# Substitutions in a nanobody against an FMN reductase-like protein

The target is an NADPH-dependent FMN reductase-like domain-containing protein from Pseudomonadota: MTSVLLFAGSVRRGAFSRRLAAAAGLAVARYGGKPTMIDLADYEAPLYNADIEDSDGIPQGVLDFRRLVATHDALCLATPEYNGGMTPILLNMFCWASRPSPTDDFGAVFQGKPVALMASSPGRLGGVRVIPRLRDAVCELGMVPVPGFASVGNAAQAFSENGDLSDEQLAQGLNGLVQRLVNRAG

The starting binder is a 124-residue nanobody: QVQLVESGGGSVQAGGSLRLSCAASGSVSSINTMAWFRQAPGKGREGVAVISAGKTYADAVKGRFTISQDNAKNTLYLQMNSLKPEDTAMYYCAASTILYTMENVLGTFYFDYWGQGTQVTVSS

This is the structural model for those sequences.
Amino acid sequence: MTSVLLFAGSVRRGAFSRRLAAAAGLAVARYGGKPTMIDLADYEAPLYNADIEDSDGIPQGVLDFRRLVATHDALCLATPEYNGGMTPILLNMFCWASRPSPTDDFGAVFQGKPVALMASSPGRLGGVRVIPRLRDAVCELGMVPVPGFASVGNAAQAFSENGDLSDEQLAQGLNGLVQRLVNRAG
Amino acid sequence: QVQLVESGGGSVQAGGSLRLSCAASGSVSSINTMAWFRQAPGKGREGVAVISAGKTYADAVKGRFTISQDNAKNTLYLQMNSLKPEDTAMYYCAASTILYTMENVLGTFYFDYWGQGTQVTVSS
């Protein structure tokens, strides 16, 4: 049974990306996977700085996140678009989580890890501009994106009360993305 | 396919207690999170208590309500003490296939299975 770690690139203010990650988690279960959803805010780390790494080592929040990545078969992440790119908290976690440790080489936790990429925004573009940049970043870290992505625009009106996407075509797209993720990781 | 059936609702005077139960059947091994929600007339459905990797309570019920489940995770309970008229609502059992390690999973969008509800009425 494929385990999938789900998280949003947003914290409390990016509730739409959390809703999108939750909708993907429900789909993971429907396709026979085991979804675990986390909040990056629980894995505290300062802005990456090599002086901090030299003096204090890798923060415990980062080590805990790396363990979650290592113990799950696949990742599924959703982010809002900040100025065409990913959020500072997501980028910062990628910066820290790739650092080598006594047990892992640089980027080892991400190498070969299947990943599904998703974006959301209140505007009609749905954060679609972040997808190419996020794809480049996860590939640089050694992750393996599954084909396609989910991009959810008009996010304030996009979700039903039960958490599913209200638009049938967006829902079918999300389901297809998740199915490819669960199948690849298996 | 998971089916959820609530019981234990009824009428009680303010200050009283009730214990709600929710029996889960079907593919119960796929359930990783269970919760109680409530809906007062004219209002949206709101989360009351959730049990997943940990327990979460809505602020309005902290210290008065206790969520629990049996070891087999087939039955969910809500012990409601010191009941207030504001607690009057239809109470729903909900379940999710997602394991949540975070707090604040009180939104309906975290849950994919729902019971039909049991009425709780608290008179002043």

The site spans a helical face of the target (R18 to A29), a strand (P35 to I38), the nearby acids D39 and D42, and a loop (E161 to G163). The binder meets it with its CDR3 loop, where all substitutions lie unless noted. Numbering is sequential along each chain and follows no antibody scheme. All structures and binding effects here are computed, not measured.

Each step alters the working design, the best one so far.

## Step 1: F109Q

Binder F109 rests against target R19. Does F109Q leave the target bound more firmly than the starting design does?

No, far less firmly, by prediction. The variant cannot be placed reliably, so its contacts are unknown. Glutamine may lack the broad, flat surface that a ring offers arginine. F109 stays.

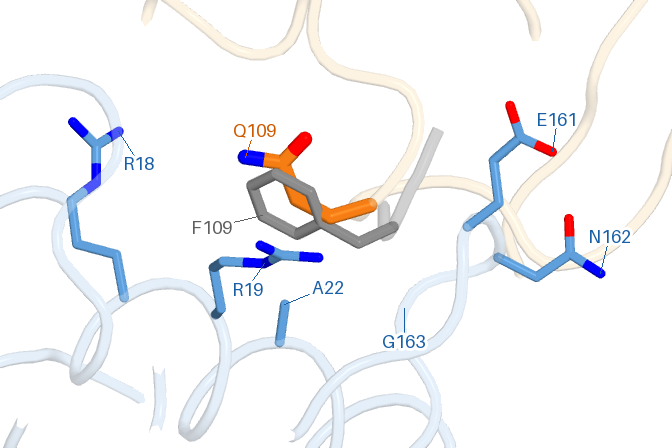
F109Q near target R18, R19 and A22, with the old side chain gray, the new one orange and target residues blue. In every panel, a dashed line is a polar contact in that particular model; the discussion ignores those that don't recur across predictions.

## Step 2: I98F

Binder I98 nestles among target A22, G25, L26 and P35, between helix and strand. Is I98F harmful or helpful to the complex?

It is predicted to be very harmful, and no dependable binding arrangement emerges. The rigid ring is probably too bulky for this hollow, so I98 stays.

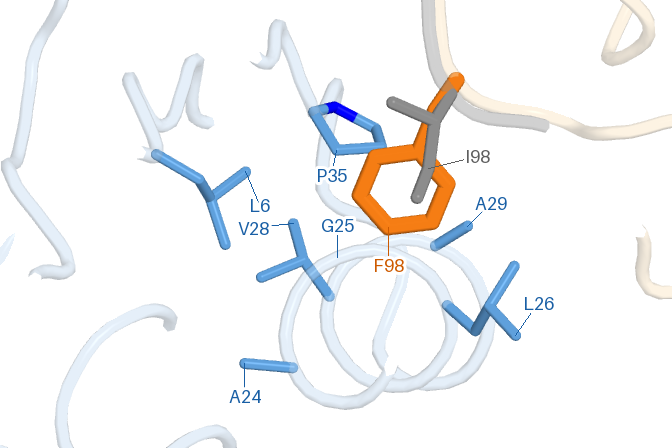
I98F laid onto the earlier design's pose, near target G25, L26 and P35.

## Step 3: E103R

Binder E103 only grazes target R18. Would E103R make this binder worse or better?

Far better, in the computation. R103 lies against target D42, while binder L99 gains contact with target T36 and binder T101 adds a hydrogen bond to the backbone of target M37. A positive side chain likely suits this acidic patch better than a negative one. E103R joins the working design.

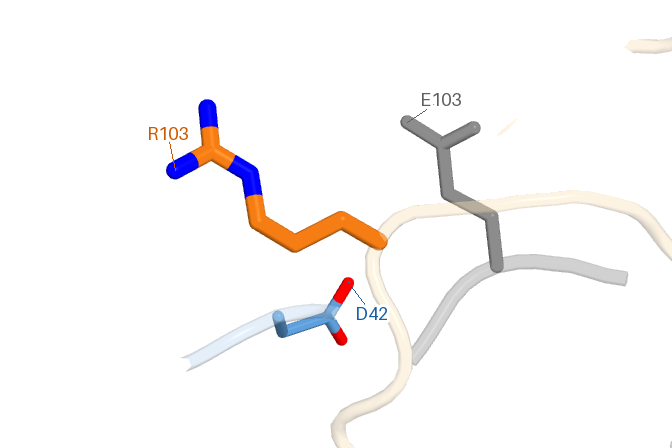
E103R beside target D42.

## Step 4: G54S/T101I

Binder G54, in CDR2, makes no lasting contact, while T101 hydrogen-bonds to the backbone of target M37. How does G54S/T101I affect recognition of the target?

Predicted recognition improves. I101 keeps the bond between backbones, loses threonine's additional one, and leans on target T36. S54 still has no stable partner. Added nonpolar contact along the strand is a plausible cause, though neither substitution is tested alone. Both carry forward.

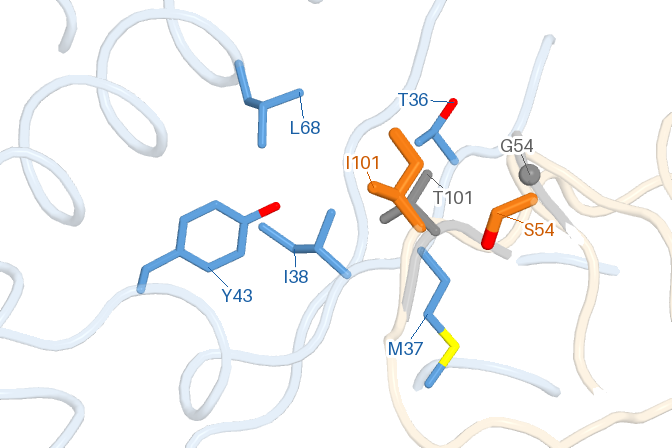
G54S/T101I, with target T36, M37, I38, Y43 and L68.

## Step 5: L99V/Y110K

Binder L99 pairs its backbone with target P35 and M37 and touches T36. Binder Y110 hydrogen-bonds to target R19 and lies against it, A22, N162 and G163. Would L99V/Y110K be a step backward?

Yes, modelled binding worsens. V99 keeps leucine's contacts, but K110 trades tyrosine's for contact with target E161 and a hydrogen bond to its backbone. Binder F109 also reaches target R18 and M37. Either the trade at 110 or the smaller valine could be responsible, and neither is kept.

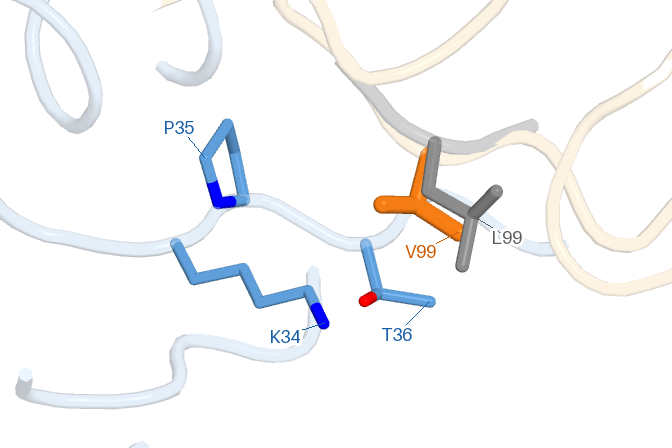
L99V beside target K34, P35 and T36.

## Step 6: D112P

Binder D112 just brushes target L26. What is the net effect of D112P on binding?

A net gain is predicted. P112 settles against L26, whose nonpolar surface probably prefers an uncharged neighbour to a carboxylate. The working design takes D112P.

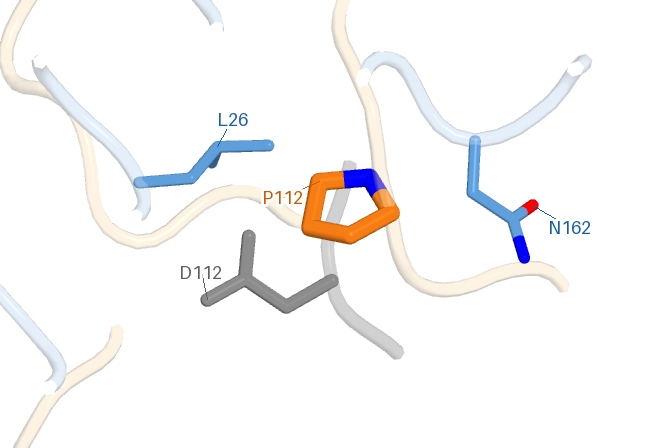
D112P beside target L26 and N162.

## Step 7: I98V/P112A

Binder I98 contacts target A22, G25, L26 and P35, and binder P112 also meets L26. Does I98V/P112A hold the target more firmly than the working design?

No, about as firmly, by prediction. V98 loses A22 but keeps its other partners, and A112 only skims target L26 and N162. Smaller nonpolar side chains seem tolerated here. The working design is unchanged.

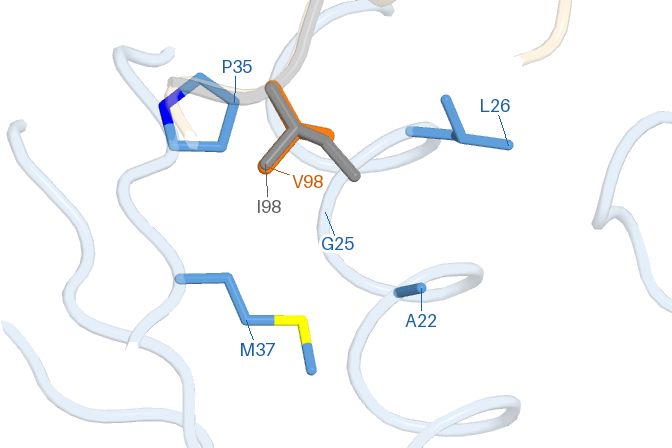
I98V among target A22, G25, L26, P35 and M37.

## Step 8: P112A

Binder P112 sits against target L26. Is P112A alone harmful or helpful?

Neither; the computed effect is roughly neutral. A112 maintains the L26 contact, suggesting that the earlier gain owes more to replacing aspartate than to proline's rigidity. P112 stays.

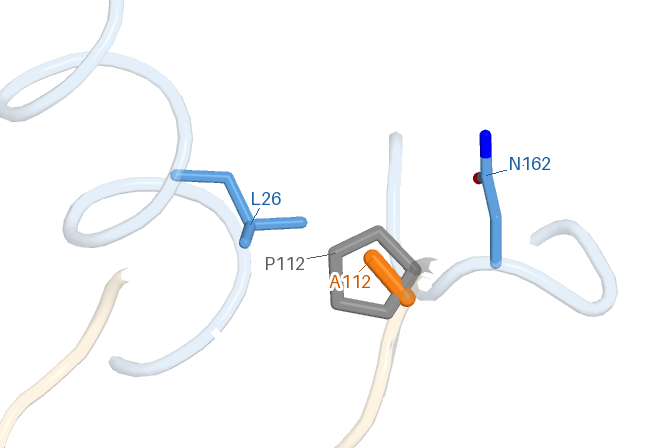
P112A beside target L26 and N162.

## Step 9: I98F

Binder I98 still occupies the hollow formed by target A22, G25, L26 and P35. With the loop around it now altered, would I98F make binding worse or better?

Far worse, the prediction says, again without a trustworthy placement. The repeat suggests a lack of room that the other substitutions do not relieve. I98 stays.

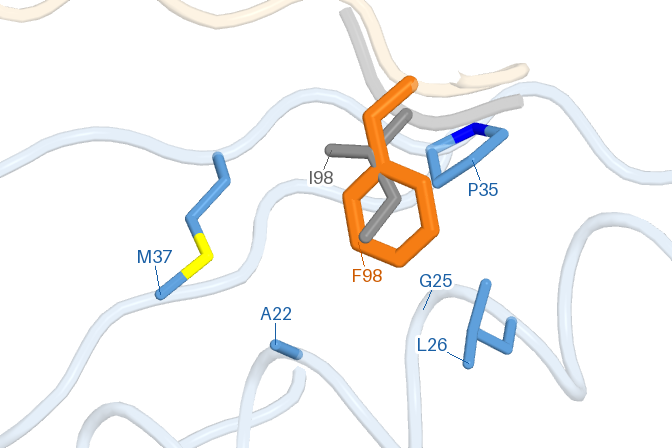
I98F among target A22, G25, L26, P35 and M37.

## Step 10: M102R/P112N

Binder M102 lies across target M37, I38 and D39, and binder P112 meets target L26. What does M102R/P112N do to recognition?

Predicted recognition suffers. R102 keeps I38 and forms a salt bridge with D39, but loses M37 and approaches the positive target R18. N112 still touches L26. Repulsion and lost packing may outweigh the salt bridge, or polar asparagine may suit L26 poorly. Both are dropped.

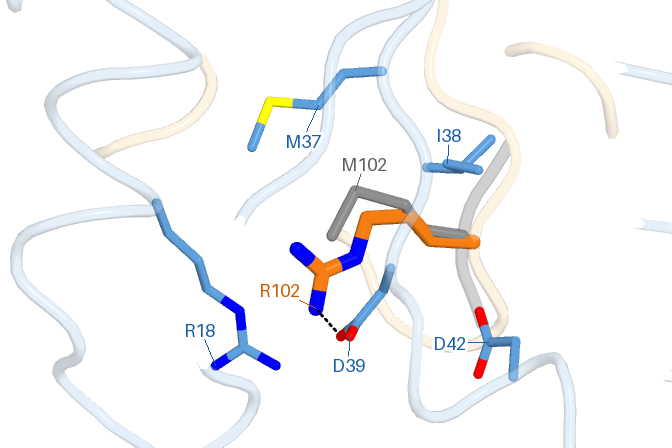
M102R near target R18, M37, I38 and D39.

## Step 11: I98H

Binder I98 offers a branched hydrocarbon to target A22, G25, L26 and P35. Would I98H set the binder back?

Yes, computed binding worsens sharply. H98 keeps those neighbours and hydrogen-bonds to the backbone of A22. Binder I101 and Y110 gain target I38 and M37 respectively, while binder P112 loses target L26. A polar ring probably fits this hollow badly despite the added contacts. I98 remains.

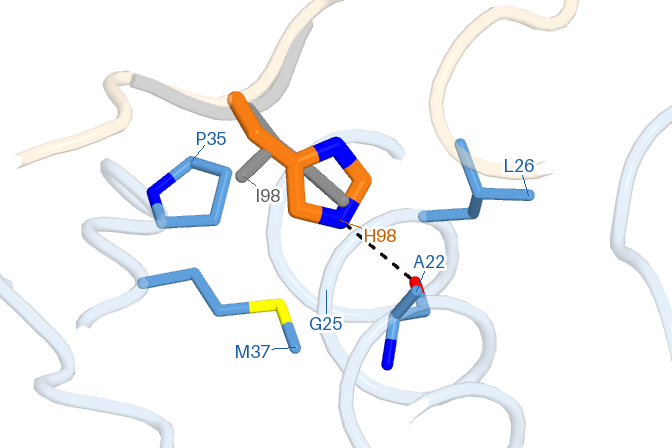
I98H among target A22, G25, L26, P35 and M37.

## Step 12: S96P

Binder S96 makes only glancing contact with target L26. What is the net effect of S96P?

A large net loss in predicted binding. P96 has no consistent target contact, and binder T97 loses target A29, although binder I98 and Y110 gain target M37. Proline restricts the backbone and removes its amide hydrogen, which may distort the start of CDR3. S96 stays.

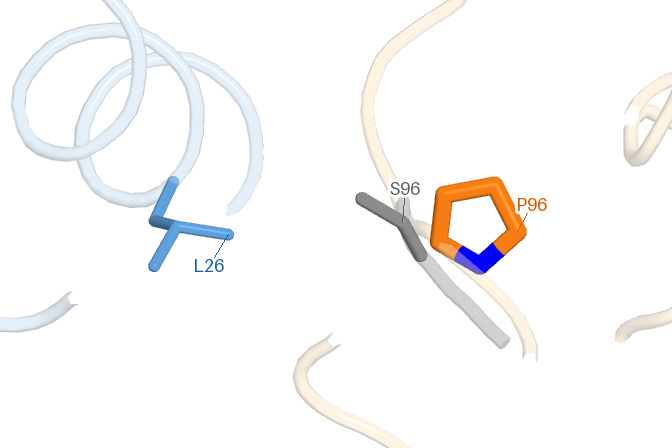
S96P near target L26.

## Step 13: L99M

Binder L99 touches target T36 and bonds through its backbone to target P35 and M37. Does L99M leave the target bound more firmly?

No, about as firmly in the model. M99 preserves these contacts, and binder Y110 picks up target M37. The position seems to work mainly through its backbone. L99 is retained.

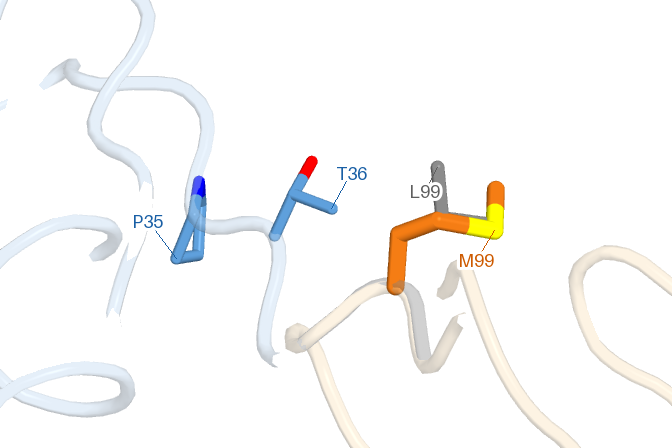
L99M beside target P35 and T36.

## Step 14: L99R/Y100I

Binder L99 runs along target P35 to M37, and binder Y100 rests on M37. Is L99R/Y100I harmful or helpful?

Neither; the prediction is roughly neutral. R99 keeps the backbone bonds and the T36 contact, while I100 hardly reaches M37. Binder I98 and Y110 now touch M37, and binder F109 touches target A22, perhaps compensating. Neither substitution is adopted.

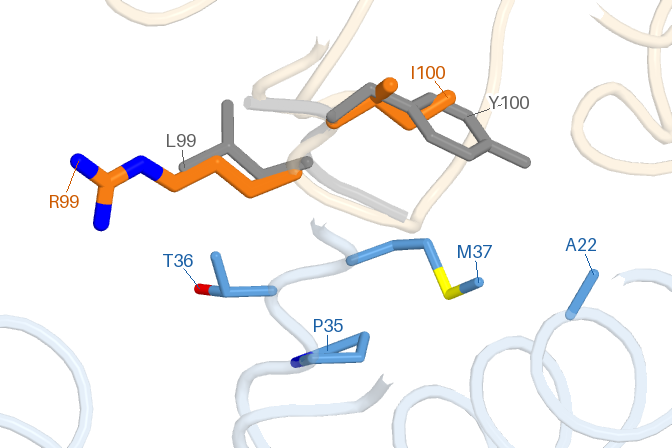
L99R/Y100I near target A22, P35, T36 and M37.

## Step 15: Y110R/F111G

In the working design, binder Y110 now rests on target R19, and binder F111 grazes target N162. Would Y110R/F111G make binding worse or better?

Better, by prediction. R110 sits near the like-charged R19 and G111 still only grazes N162, so these contacts do not explain the gain. Glycine might let the loop settle differently, but neither substitution is isolated. Both are kept.

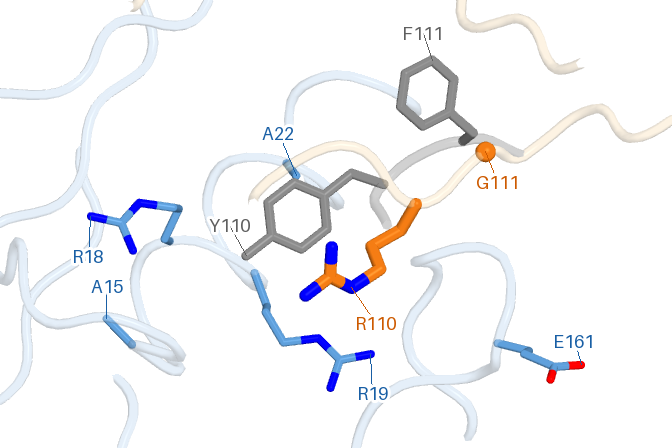
Y110R/F111G near target R18, R19, A22 and E161.

## The resulting design

The best design overall carries G54S/T101I/E103R/Y110R/F111G/D112P: QVQLVESGGGSVQAGGSLRLSCAASGSVSSINTMAWFRQAPGKGREGVAVISASKTYADAVKGRFTISQDNAKNTLYLQMNSLKPEDTAMYYCAASTILYIMRNVLGTFRGPYWGQGTQVTVSS

It is predicted to bind far better than the starting nanobody, with a confidently modelled interface.

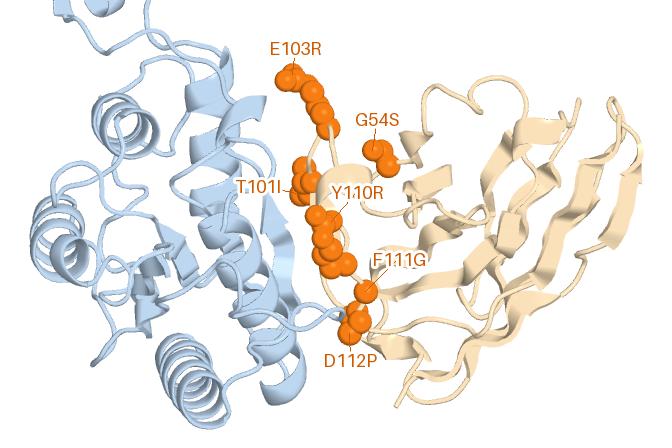
The final complex, with the target pale blue, the binder pale orange and side chains that differ from the start as orange spheres.

## What this target wants

The predictions favor a CDR3 whose backbone at 99 and 101 pairs with the target strand at P35 and M37. Position 99 accepts leucine, methionine or, alongside Y100I, arginine. Position 98 is stricter, suiting a compact aliphatic side chain such as isoleucine or probably valine.

Around this core, they favor arginine at 103, which ends in a salt bridge with target D42, and proline or alanine at 112 against target L26. Binder T97 covers target A29, while Y100, I101 and M102 lay largely nonpolar side chains along the strand. S54 with I101, and R110 with G111, are supported only as pairs.

The predictions argue strongly against rings at 98, proline at 96 and, at least in the starting design, glutamine at 109. They also disfavor L99V/Y110K and M102R/P112N, even though each makes a new hydrogen bond or salt bridge.